Interviewer: The target is a tail assembly chaperone from unclassified Caudoviricetes: MTENVALPANELTVTVTEDDIREGKKNSPLSCPIALAIRHSGPNVEHACVGREDVSVEWAPPTRASVRPRGEYRMPKEASEFIHRVDNGLAVEPFEFTMTLQPEVDEPVERIVDSILKIEAAKATKATGKGA

The starting binder is an antibody Fv: VH: QVQLVESGGGLVQPGGSLRLSCAASGFTFRRHYMSWVRQAPGKGLEWVSAIFPRGRSTYYADSVKGRFTISRDNSKNTLYLQMNSLRAEDTAVYYCARIEPDYDDGRYFDVWGQGTLVTVSS VL: QSALTQPASVSGSPGQSITISCTGTSSNILGDYSVSWYQQHPGKAPKLMIYGDSNRPSGVSNRFSGSKSGNTASLTISGLQAGDEADYYCSSGGEDGYGLVFGTGTKVEIK

Co-folded model of the target and the binder:
Amino acid sequence: MTENVALPANELTVTVTEDDIREGKKNSPLSCPIALAIRHSGPNVEHACVGREDVSVEWAPPTRASVRPRGEYRMPKEASEFIHRVDNGLAVEPFEFTMTLQPEVDEPVERIVDSILKIEAAKATKATGKGA
Amino acid sequence: QVQLVESGGGLVQPGGSLRLSCAASGFTFRRHYMSWVRQAPGKGLEWVSAIFPRGRSTYYADSVKGRFTISRDNSKNTLYLQMNSLRAEDTAVYYCARIEPDYDDGRYFDVWGQGTLVTVSS
Amino acid sequence: QSALTQPASVSGSPGQSITISCTGTSSNILGDYSVSWYQQHPGKAPKLMIYGDSNRPSGVSNRFSGSKSGNTASLTISGLQAGDEADYYCSSGGEDGYGLVFGTGTKVEIK
Repeated sequence: MTENVALPANELTVTVTEDDIREGKKNSPLSCPIALAIRHSGPNVEHACVGREDVSVEWAPPTRASVRPRGEYRMPKEASEFIHRVDNGLAVEPFEFTMTLQPEVDEPVERIVDSILKIEAAKATKATGKGA
Repeated sequence: QVQLVESGGGLVQPGGSLRLSCAASGFTFRRHYMSWVRQAPGKGLEWVSAIFPRGRSTYYADSVKGRFTISRDNSKNTLYLQMNSLRAEDTAVYYCARIEPDYDDGRYFDVWGQGTLVTVSS
Repeated sequence: QSALTQPASVSGSPGQSITISCTGTSSNILGDYSVSWYQQHPGKAPKLMIYGDSNRPSGVSNRFSGSKSGNTASLTISGLQAGDEADYYCSSGGEDGYGLVFGTGTKVEIK
């Protein structure tokens, strides 16, 4: 067991090699070229399940009694396009991309919406001379 | 206790629409793949749709593509199936199921709900 | 879209062993993907019996065993009991790898 992997990595840099392309399967969430590449992209990465826009990554647990760390990542557009080309038998080349760990709880839409609504209300108040 | 409870089934006319819900409890819903599986009366199991834990990647059986939409709201621990343009052949018990990956190249349905009946009839 | 092929029924006597086969198609080759097995009693939801070709989940009797060779998977039930009367389904990856497929189902009868 390794002592230094307790949590999913905040960023994961994935290098897709010629070997990954040759050995990867089409239409395979667990064995496509990107799934293979993820398994060798960081210490103790054991498995990846690759969707078109989502990736789940699982690491070796830090101890035998520990729960296996699992992280959910958003697939970047270029990696999604790569998968589309592989699945349709189109030519692809080695490349590198970075995935960022998604938070355990979705960012509150209300906070973003509140900011936008504040800006639009300020515009409307200025236009109408509204004060209350 | 891990539990899945479907609702929203009922009688609907051909061409109609229906939305199914599946309430999940007893596990960290946002970390799991989810699926809908259906079974027509007296028939076998048929996979319908699956969705990744964060809901961006979705997949459908050919028989429902373009008519059904799987979605999830992780803040409510709820899975959905929006069914449009319903046909008589869509008549079935619809099960909500949790998918686990088998990291030696597979996936399996480890938790099932009790099912909700959808009847498409004039 | 293609279902995996299973016999419609299999029967055995109490205490004996039976085997249910599940055969892949040209579109769903079982050698490429692991197989899972489900038991379904009438009016009930399916229950997972075997995953990863041969693994039993916690709480499933060791009378149930799974195997796979080439394009055929097998579920073996030893020491048949009345409670084993049910429908049994295999499942594996679909043609496009993101989809899933079930077998046609097998009714187990105790004579």

Where do they meet?

Designer: The heavy chain, HC, covers target strands bearing Cys49, Asp54, Ser56, Arg70 and Glu72, and reaches a loop at Glu104. The light chain, LC, meets the target loop around Pro29. Numbering is sequential along each chain, not by an antibody scheme. All structures and binding outcomes here are computed predictions, not measurements.

Interviewer: What is the expected effect on binding of HC arginine 56 to isoleucine?

Designer: Likely greatly impaired. This CDR-H2 arginine lies against target Glu53, Asp54 and Arg74, and its backbone hydrogen-bonds to Asp54. The variant cannot be placed reliably. A branched hydrocarbon may suit this charged, mostly acidic patch poorly.

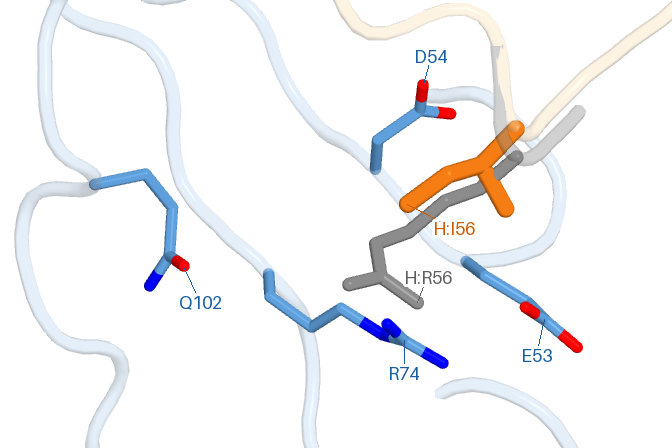
HC arginine 56 to isoleucine, old side chain gray and new orange, with target Glu53, Asp54 and Arg74 in blue. These views use one predicted model apiece and draw its polar contacts as dashes; only those that persist from model to model count as bonds in the text.

Interviewer: Which is predicted to bind more tightly, HC arginine 30 to phenylalanine or the starting design?

Designer: Neither; they look equivalent. Arginine forms a salt bridge with target Glu104 and hydrogen-bonds to its backbone. Phenylalanine simply rests against it, so those polar bonds seem dispensable.

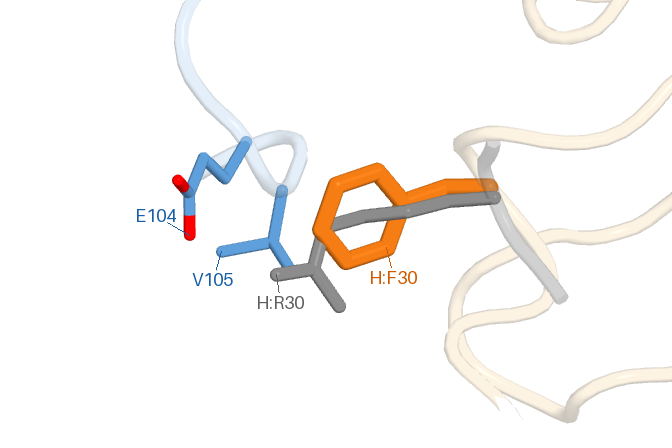
HC arginine 30 to phenylalanine, with target Glu104 and Val105.

Interviewer: Is predicted binding enhanced by HC arginine 54 to tyrosine?

Designer: No, essentially unaltered. Tyrosine preserves the contact with target Glu72 and the hydrogen bond to the Pro103 backbone. It adds contact with target Gln102 while HC Arg56 leaves target Glu53, perhaps an even trade.

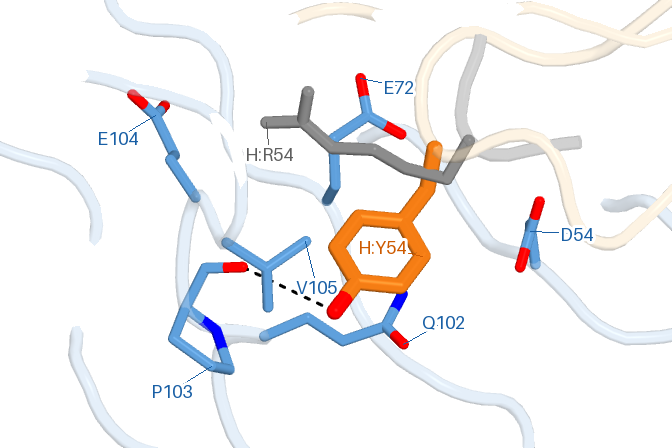
HC arginine 54 to tyrosine, with target Glu72, Gln102 and Pro103.

Interviewer: What is expected from HC arginine 54 to tyrosine together with HC arginine 56 to lysine?

Designer: Binding is likely comparable to the start. Tyrosine now touches only target Gln102, and lysine retains just the backbone hydrogen bond to target Asp54. Since lysine is tolerated here and isoleucine was not, positive charge or flexibility may matter more at HC 56 than arginine's particular contacts.

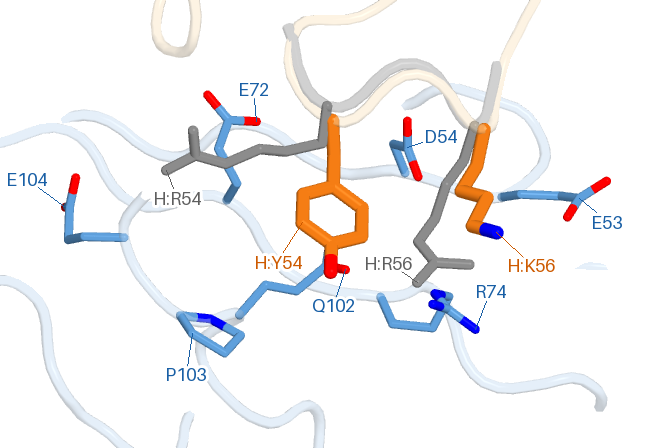
HC arginine 54 to tyrosine and arginine 56 to lysine, with target Asp54, Glu72 and Gln102.

Interviewer: Compare HC arginine 31 to tyrosine plus HC glycine 106 to valine with the start. Which is modelled as tighter?

Designer: The start, by far; the variant has no dependable placement. HC Arg31 makes a salt bridge to target Glu104 and a backbone hydrogen bond to target Arg70, while HC Gly106 grazes target Leu30. Lost charge pairing or a stiffer CDR-H3 could be responsible.

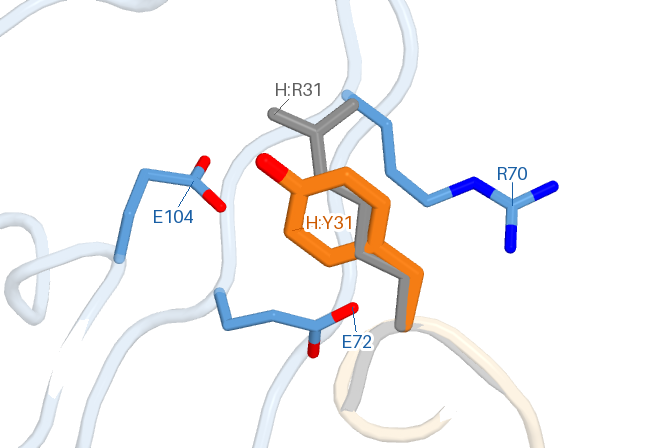
HC arginine 31 to tyrosine, overlaid on the earlier pose, with target Arg70, Glu72 and Glu104.

Interviewer: Does HC proline 53 to serine enhance predicted binding?

Designer: No, it is diminished. Serine hydrogen-bonds to target Glu72, where proline rested. Contacts appear with target Arg70 and Asn27, but HC Arg31 loses its salt bridge and HC Arg56 leaves target Glu53. Proline's rigidity may hold CDR-H2 in a useful shape.

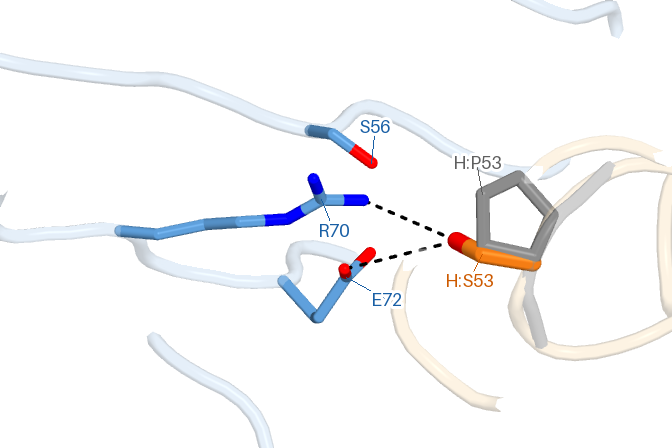
HC proline 53 to serine, the old binder overlaid on the new pose, with target Ser56, Arg70 and Glu72.

Interviewer: What is the binding prediction for HC tyrosine 33 to phenylalanine?

Designer: Likely improved. The CDR-H1 ring stays against target Cys49 and now leans on Ser56 instead of hydrogen-bonding to it. HC Asp105 gains a hydrogen bond to the target Leu30 backbone, while HC Tyr103 loses one to target Glu58. Perhaps the hydroxyl does not repay the cost of shedding water. This becomes the best design so far, and the mutation carries forward.

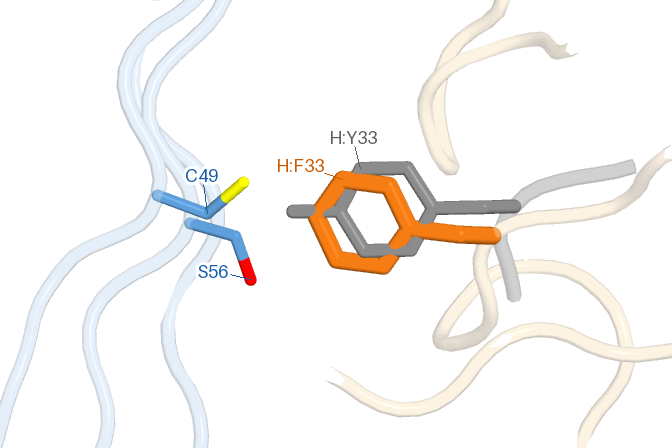
HC tyrosine 33 to phenylalanine, with target Cys49 and Ser56.

Interviewer: Which has tighter computed binding, that design or its variant with HC tyrosine 103 to histidine?

Designer: They look equivalent. Tyrosine touches target Glu46 and His47 and hydrogen-bonds to Glu46. Histidine keeps only the His47 contact, suggesting Glu46 contributes little.

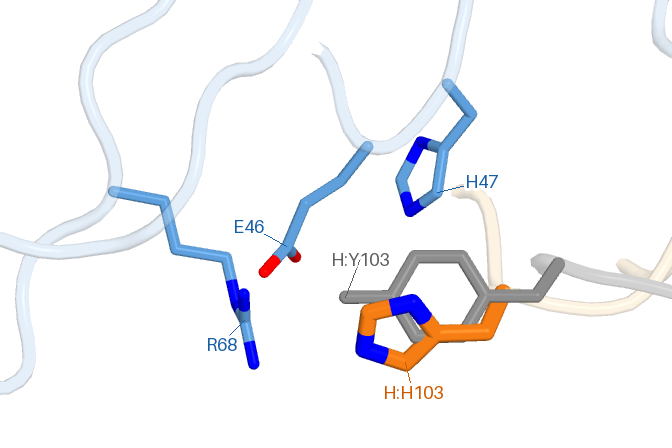
HC tyrosine 103 to histidine, with target Glu46 and His47.

Interviewer: Is modelled binding enhanced by LC glutamate 95 to leucine?

Designer: No, essentially unchanged. Neither residue at this CDR-L3 position contacts the target consistently, which probably explains the indifference to charge.

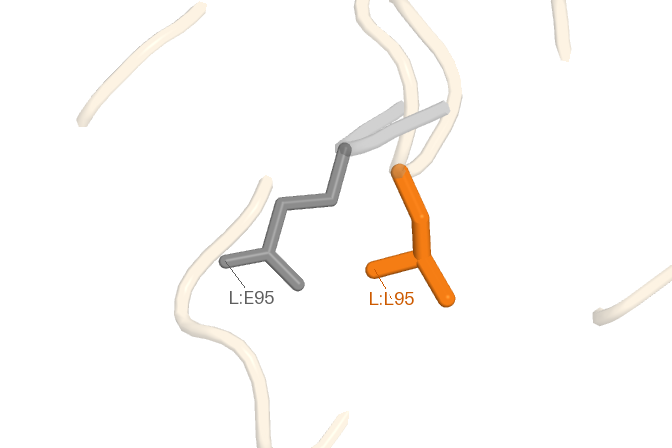
LC glutamate 95 to leucine, with no target residue near enough to draw.

Interviewer: How is HC glycine 55 to lysine expected to bind?

Designer: Likely worse than the best design so far. Glycine brushes target Asp54, whereas lysine finds no lasting partner. HC Ser57 gains a hydrogen bond to that aspartate, but HC Arg56 loses the packing and salt bridge it now makes there. Glycine may permit a turn that positions its neighbor.

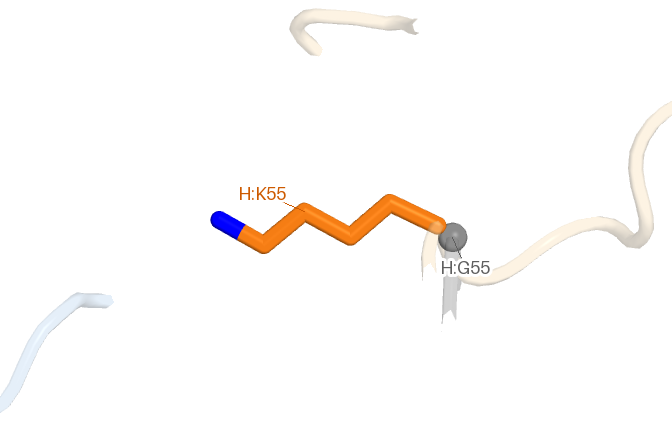
HC glycine 55 to lysine, with no target residue near enough to draw.

Interviewer: Which is predicted to bind better, HC phenylalanine 52 to histidine plus HC arginine 107 to methionine, or the best design so far?

Designer: The latter, by a wide margin. HC Phe52 covers target Cys49, Val50, Gly51 and Asp54, while HC Arg107 skims target Pro29 and Leu30. The variant yields no trustworthy complex. A smaller, polar ring may cover that surface poorly, but neither mutation is tested alone.

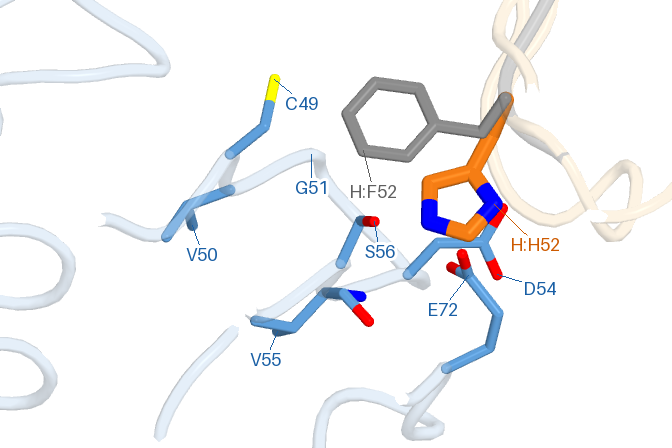
HC phenylalanine 52 to histidine, overlaid on the earlier pose, with target Cys49, Val50, Gly51 and Asp54.

Interviewer: Does HC tyrosine 103 to isoleucine enhance computed binding?

Designer: No, it stays about the same. Isoleucine gives up target Glu46 and hardly reaches His47. Like histidine, it suggests this position carries little of the interface.

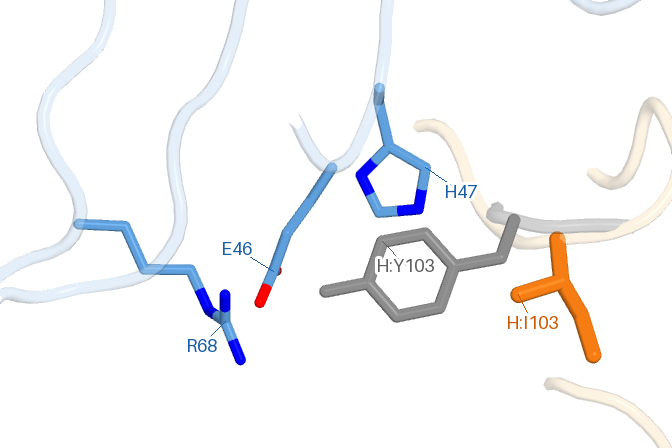
HC tyrosine 103 to isoleucine, with target Glu46 and His47.

Interviewer: What is expected of HC serine 57 to glycine with LC tyrosine 98 to valine?

Designer: Binding is likely severely impaired, and the pose is uncertain. The serine hydrogen-bonds to the target backbone at Arg52, Glu53 and Asp54. The tyrosine lies against target Pro29 and bonds to the Val50 backbone. Both mutations remove a hydroxyl, and either could be costly.

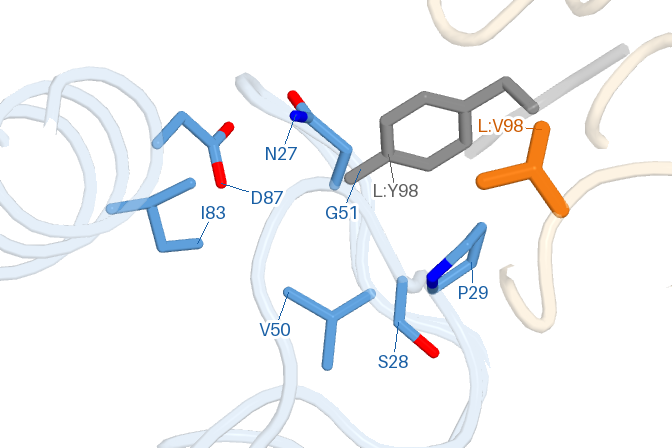
LC tyrosine 98 to valine, with target Asn27, Pro29 and Val50.

Interviewer: Compare HC phenylalanine 33 to tyrosine plus HC glycine 55 to asparagine with the best design so far. Which is modelled as tighter?

Designer: The best design so far, by a lot. Tyrosine regains its hydrogen bond to target Ser56 but undoes the earlier improvement. Asparagine makes no stable contact, and HC Arg56 loses its hold on target Asp54. That echoes lysine at HC 55, so both mutations plausibly contribute.

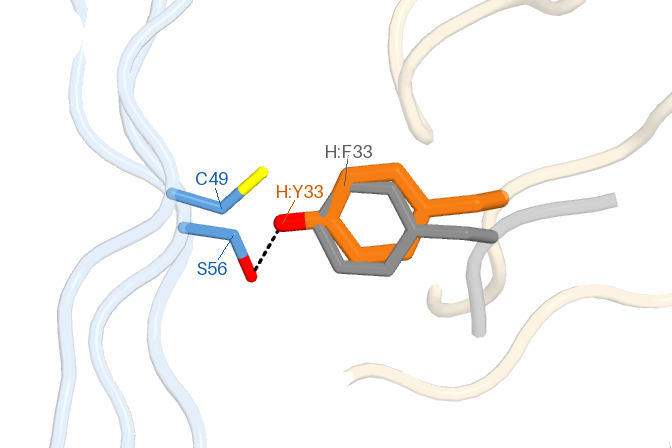
HC phenylalanine 33 to tyrosine, with target Cys49 and Ser56.

Interviewer: Is predicted binding enhanced by HC proline 53 to arginine with HC aspartate 102 to lysine?

Designer: No, greatly diminished. The proline sits against target Glu72, and the aspartate just reaches target Leu30. Losing proline may again disturb CDR-H2, but without a reliable pose or separate variants, the cause stays open.

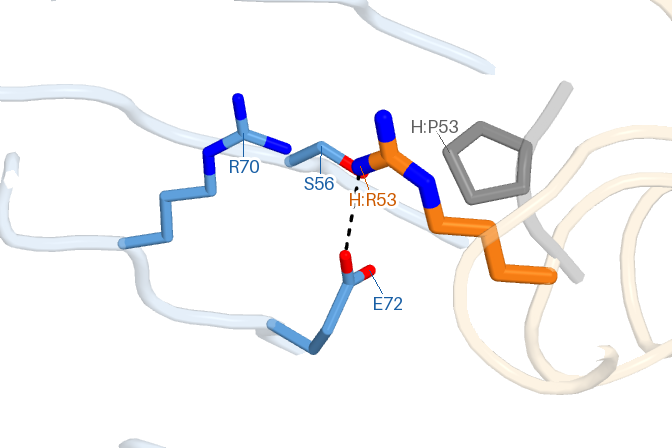
HC proline 53 to arginine, with target Ser56, Arg70 and Glu72.

Interviewer: What is the binding prediction for HC arginine 30 to serine with LC aspartate 32 to lysine?

Designer: Likely improved, and both carry forward. Serine hydrogen-bonds to target Glu104 in place of the salt bridge. Lysine loses the aspartate's backbone hydrogen bond to target Lys25 and only grazes it. LC Tyr98 gains packing and a hydrogen bond with target Asp87, which may help, though neither mutation can be credited alone.

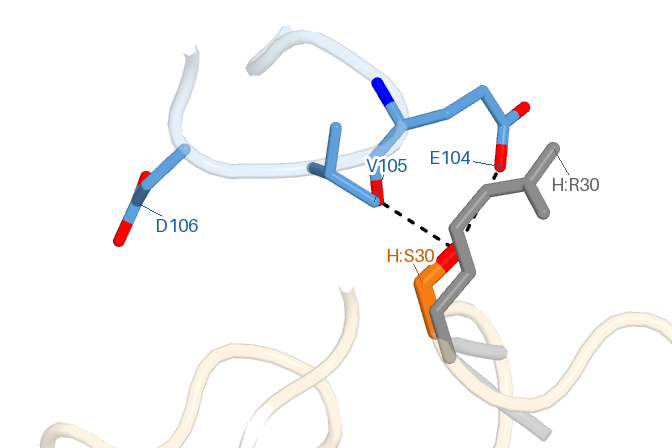
HC arginine 30 to serine, with target Glu104, Val105 and Asp106.

Interviewer: Which is predicted to bind more tightly, this new design or its variant with HC arginine 107 to phenylalanine?

Designer: The variant, so the mutation stays. Arginine scarcely meets target Pro29, whereas phenylalanine settles against Pro29, Leu30 and Cys49, probably burying a nonpolar patch. HC framework residue Asp73 also reaches target Val109, while LC Tyr98 loses its packing against target Asp87.

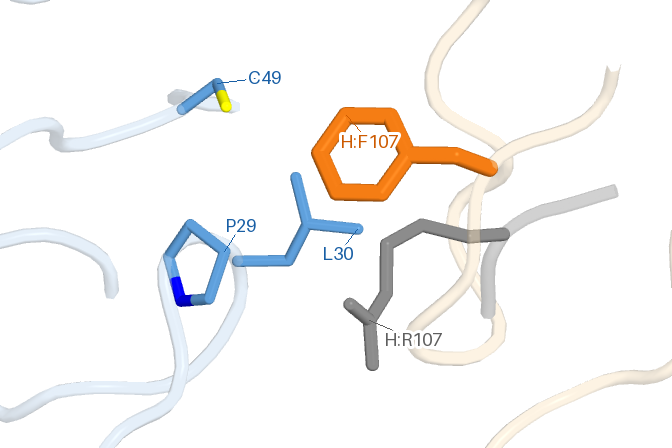
HC arginine 107 to phenylalanine, with target Pro29, Leu30 and Cys49.

Interviewer: Which design is best overall?

Designer: The one combining HC Ser30, Phe33 and Phe107 with LC Lys32, predicted to bind far better than the start: VH: QVQLVESGGGLVQPGGSLRLSCAASGFTFSRHFMSWVRQAPGKGLEWVSAIFPRGRSTYYADSVKGRFTISRDNSKNTLYLQMNSLRAEDTAVYYCARIEPDYDDGFYFDVWGQGTLVTVSS VL: QSALTQPASVSGSPGQSITISCTGTSSNILGKYSVSWYQQHPGKAPKLMIYGDSNRPSGVSNRFSGSKSGNTASLTISGLQAGDEADYYCSSGGEDGYGLVFGTGTKVEIK

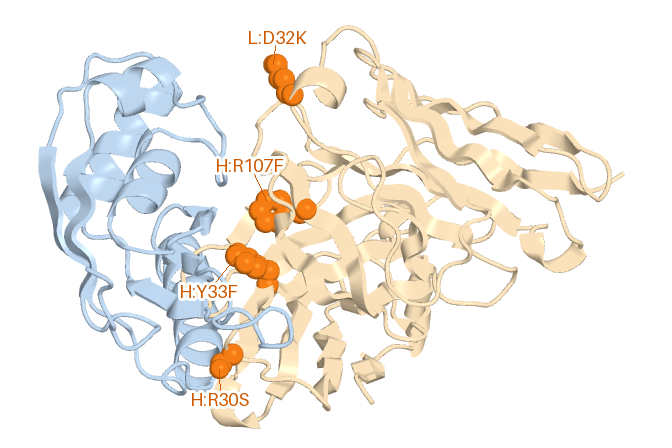
The final complex, target pale blue and binder pale orange, with mutated side chains as orange spheres.

Interviewer: So what does this target want from a binder?

Designer: The predictions favor nonpolar rings around target Cys49, supplied by HC Phe33, Phe52 and Phe107, with single mutations supporting positions 33 and 107. Beside target Asp54 and Glu72, they favor keeping HC Pro53 and Gly55, probably for loop shape, and a long, positive side chain at HC 56.

The polar contacts of HC Arg31, HC Ser57 and LC Tyr98 also look worth keeping, as does the combination of HC Ser30 and LC Lys32, though that evidence comes from paired mutations. HC 54, HC 103 and LC 95 tolerate the substitutions tried. The predictions argue against a ring hydroxyl at HC 33, a branched hydrocarbon at HC 56, and trading the CDR-H2 proline or glycine for polar side chains.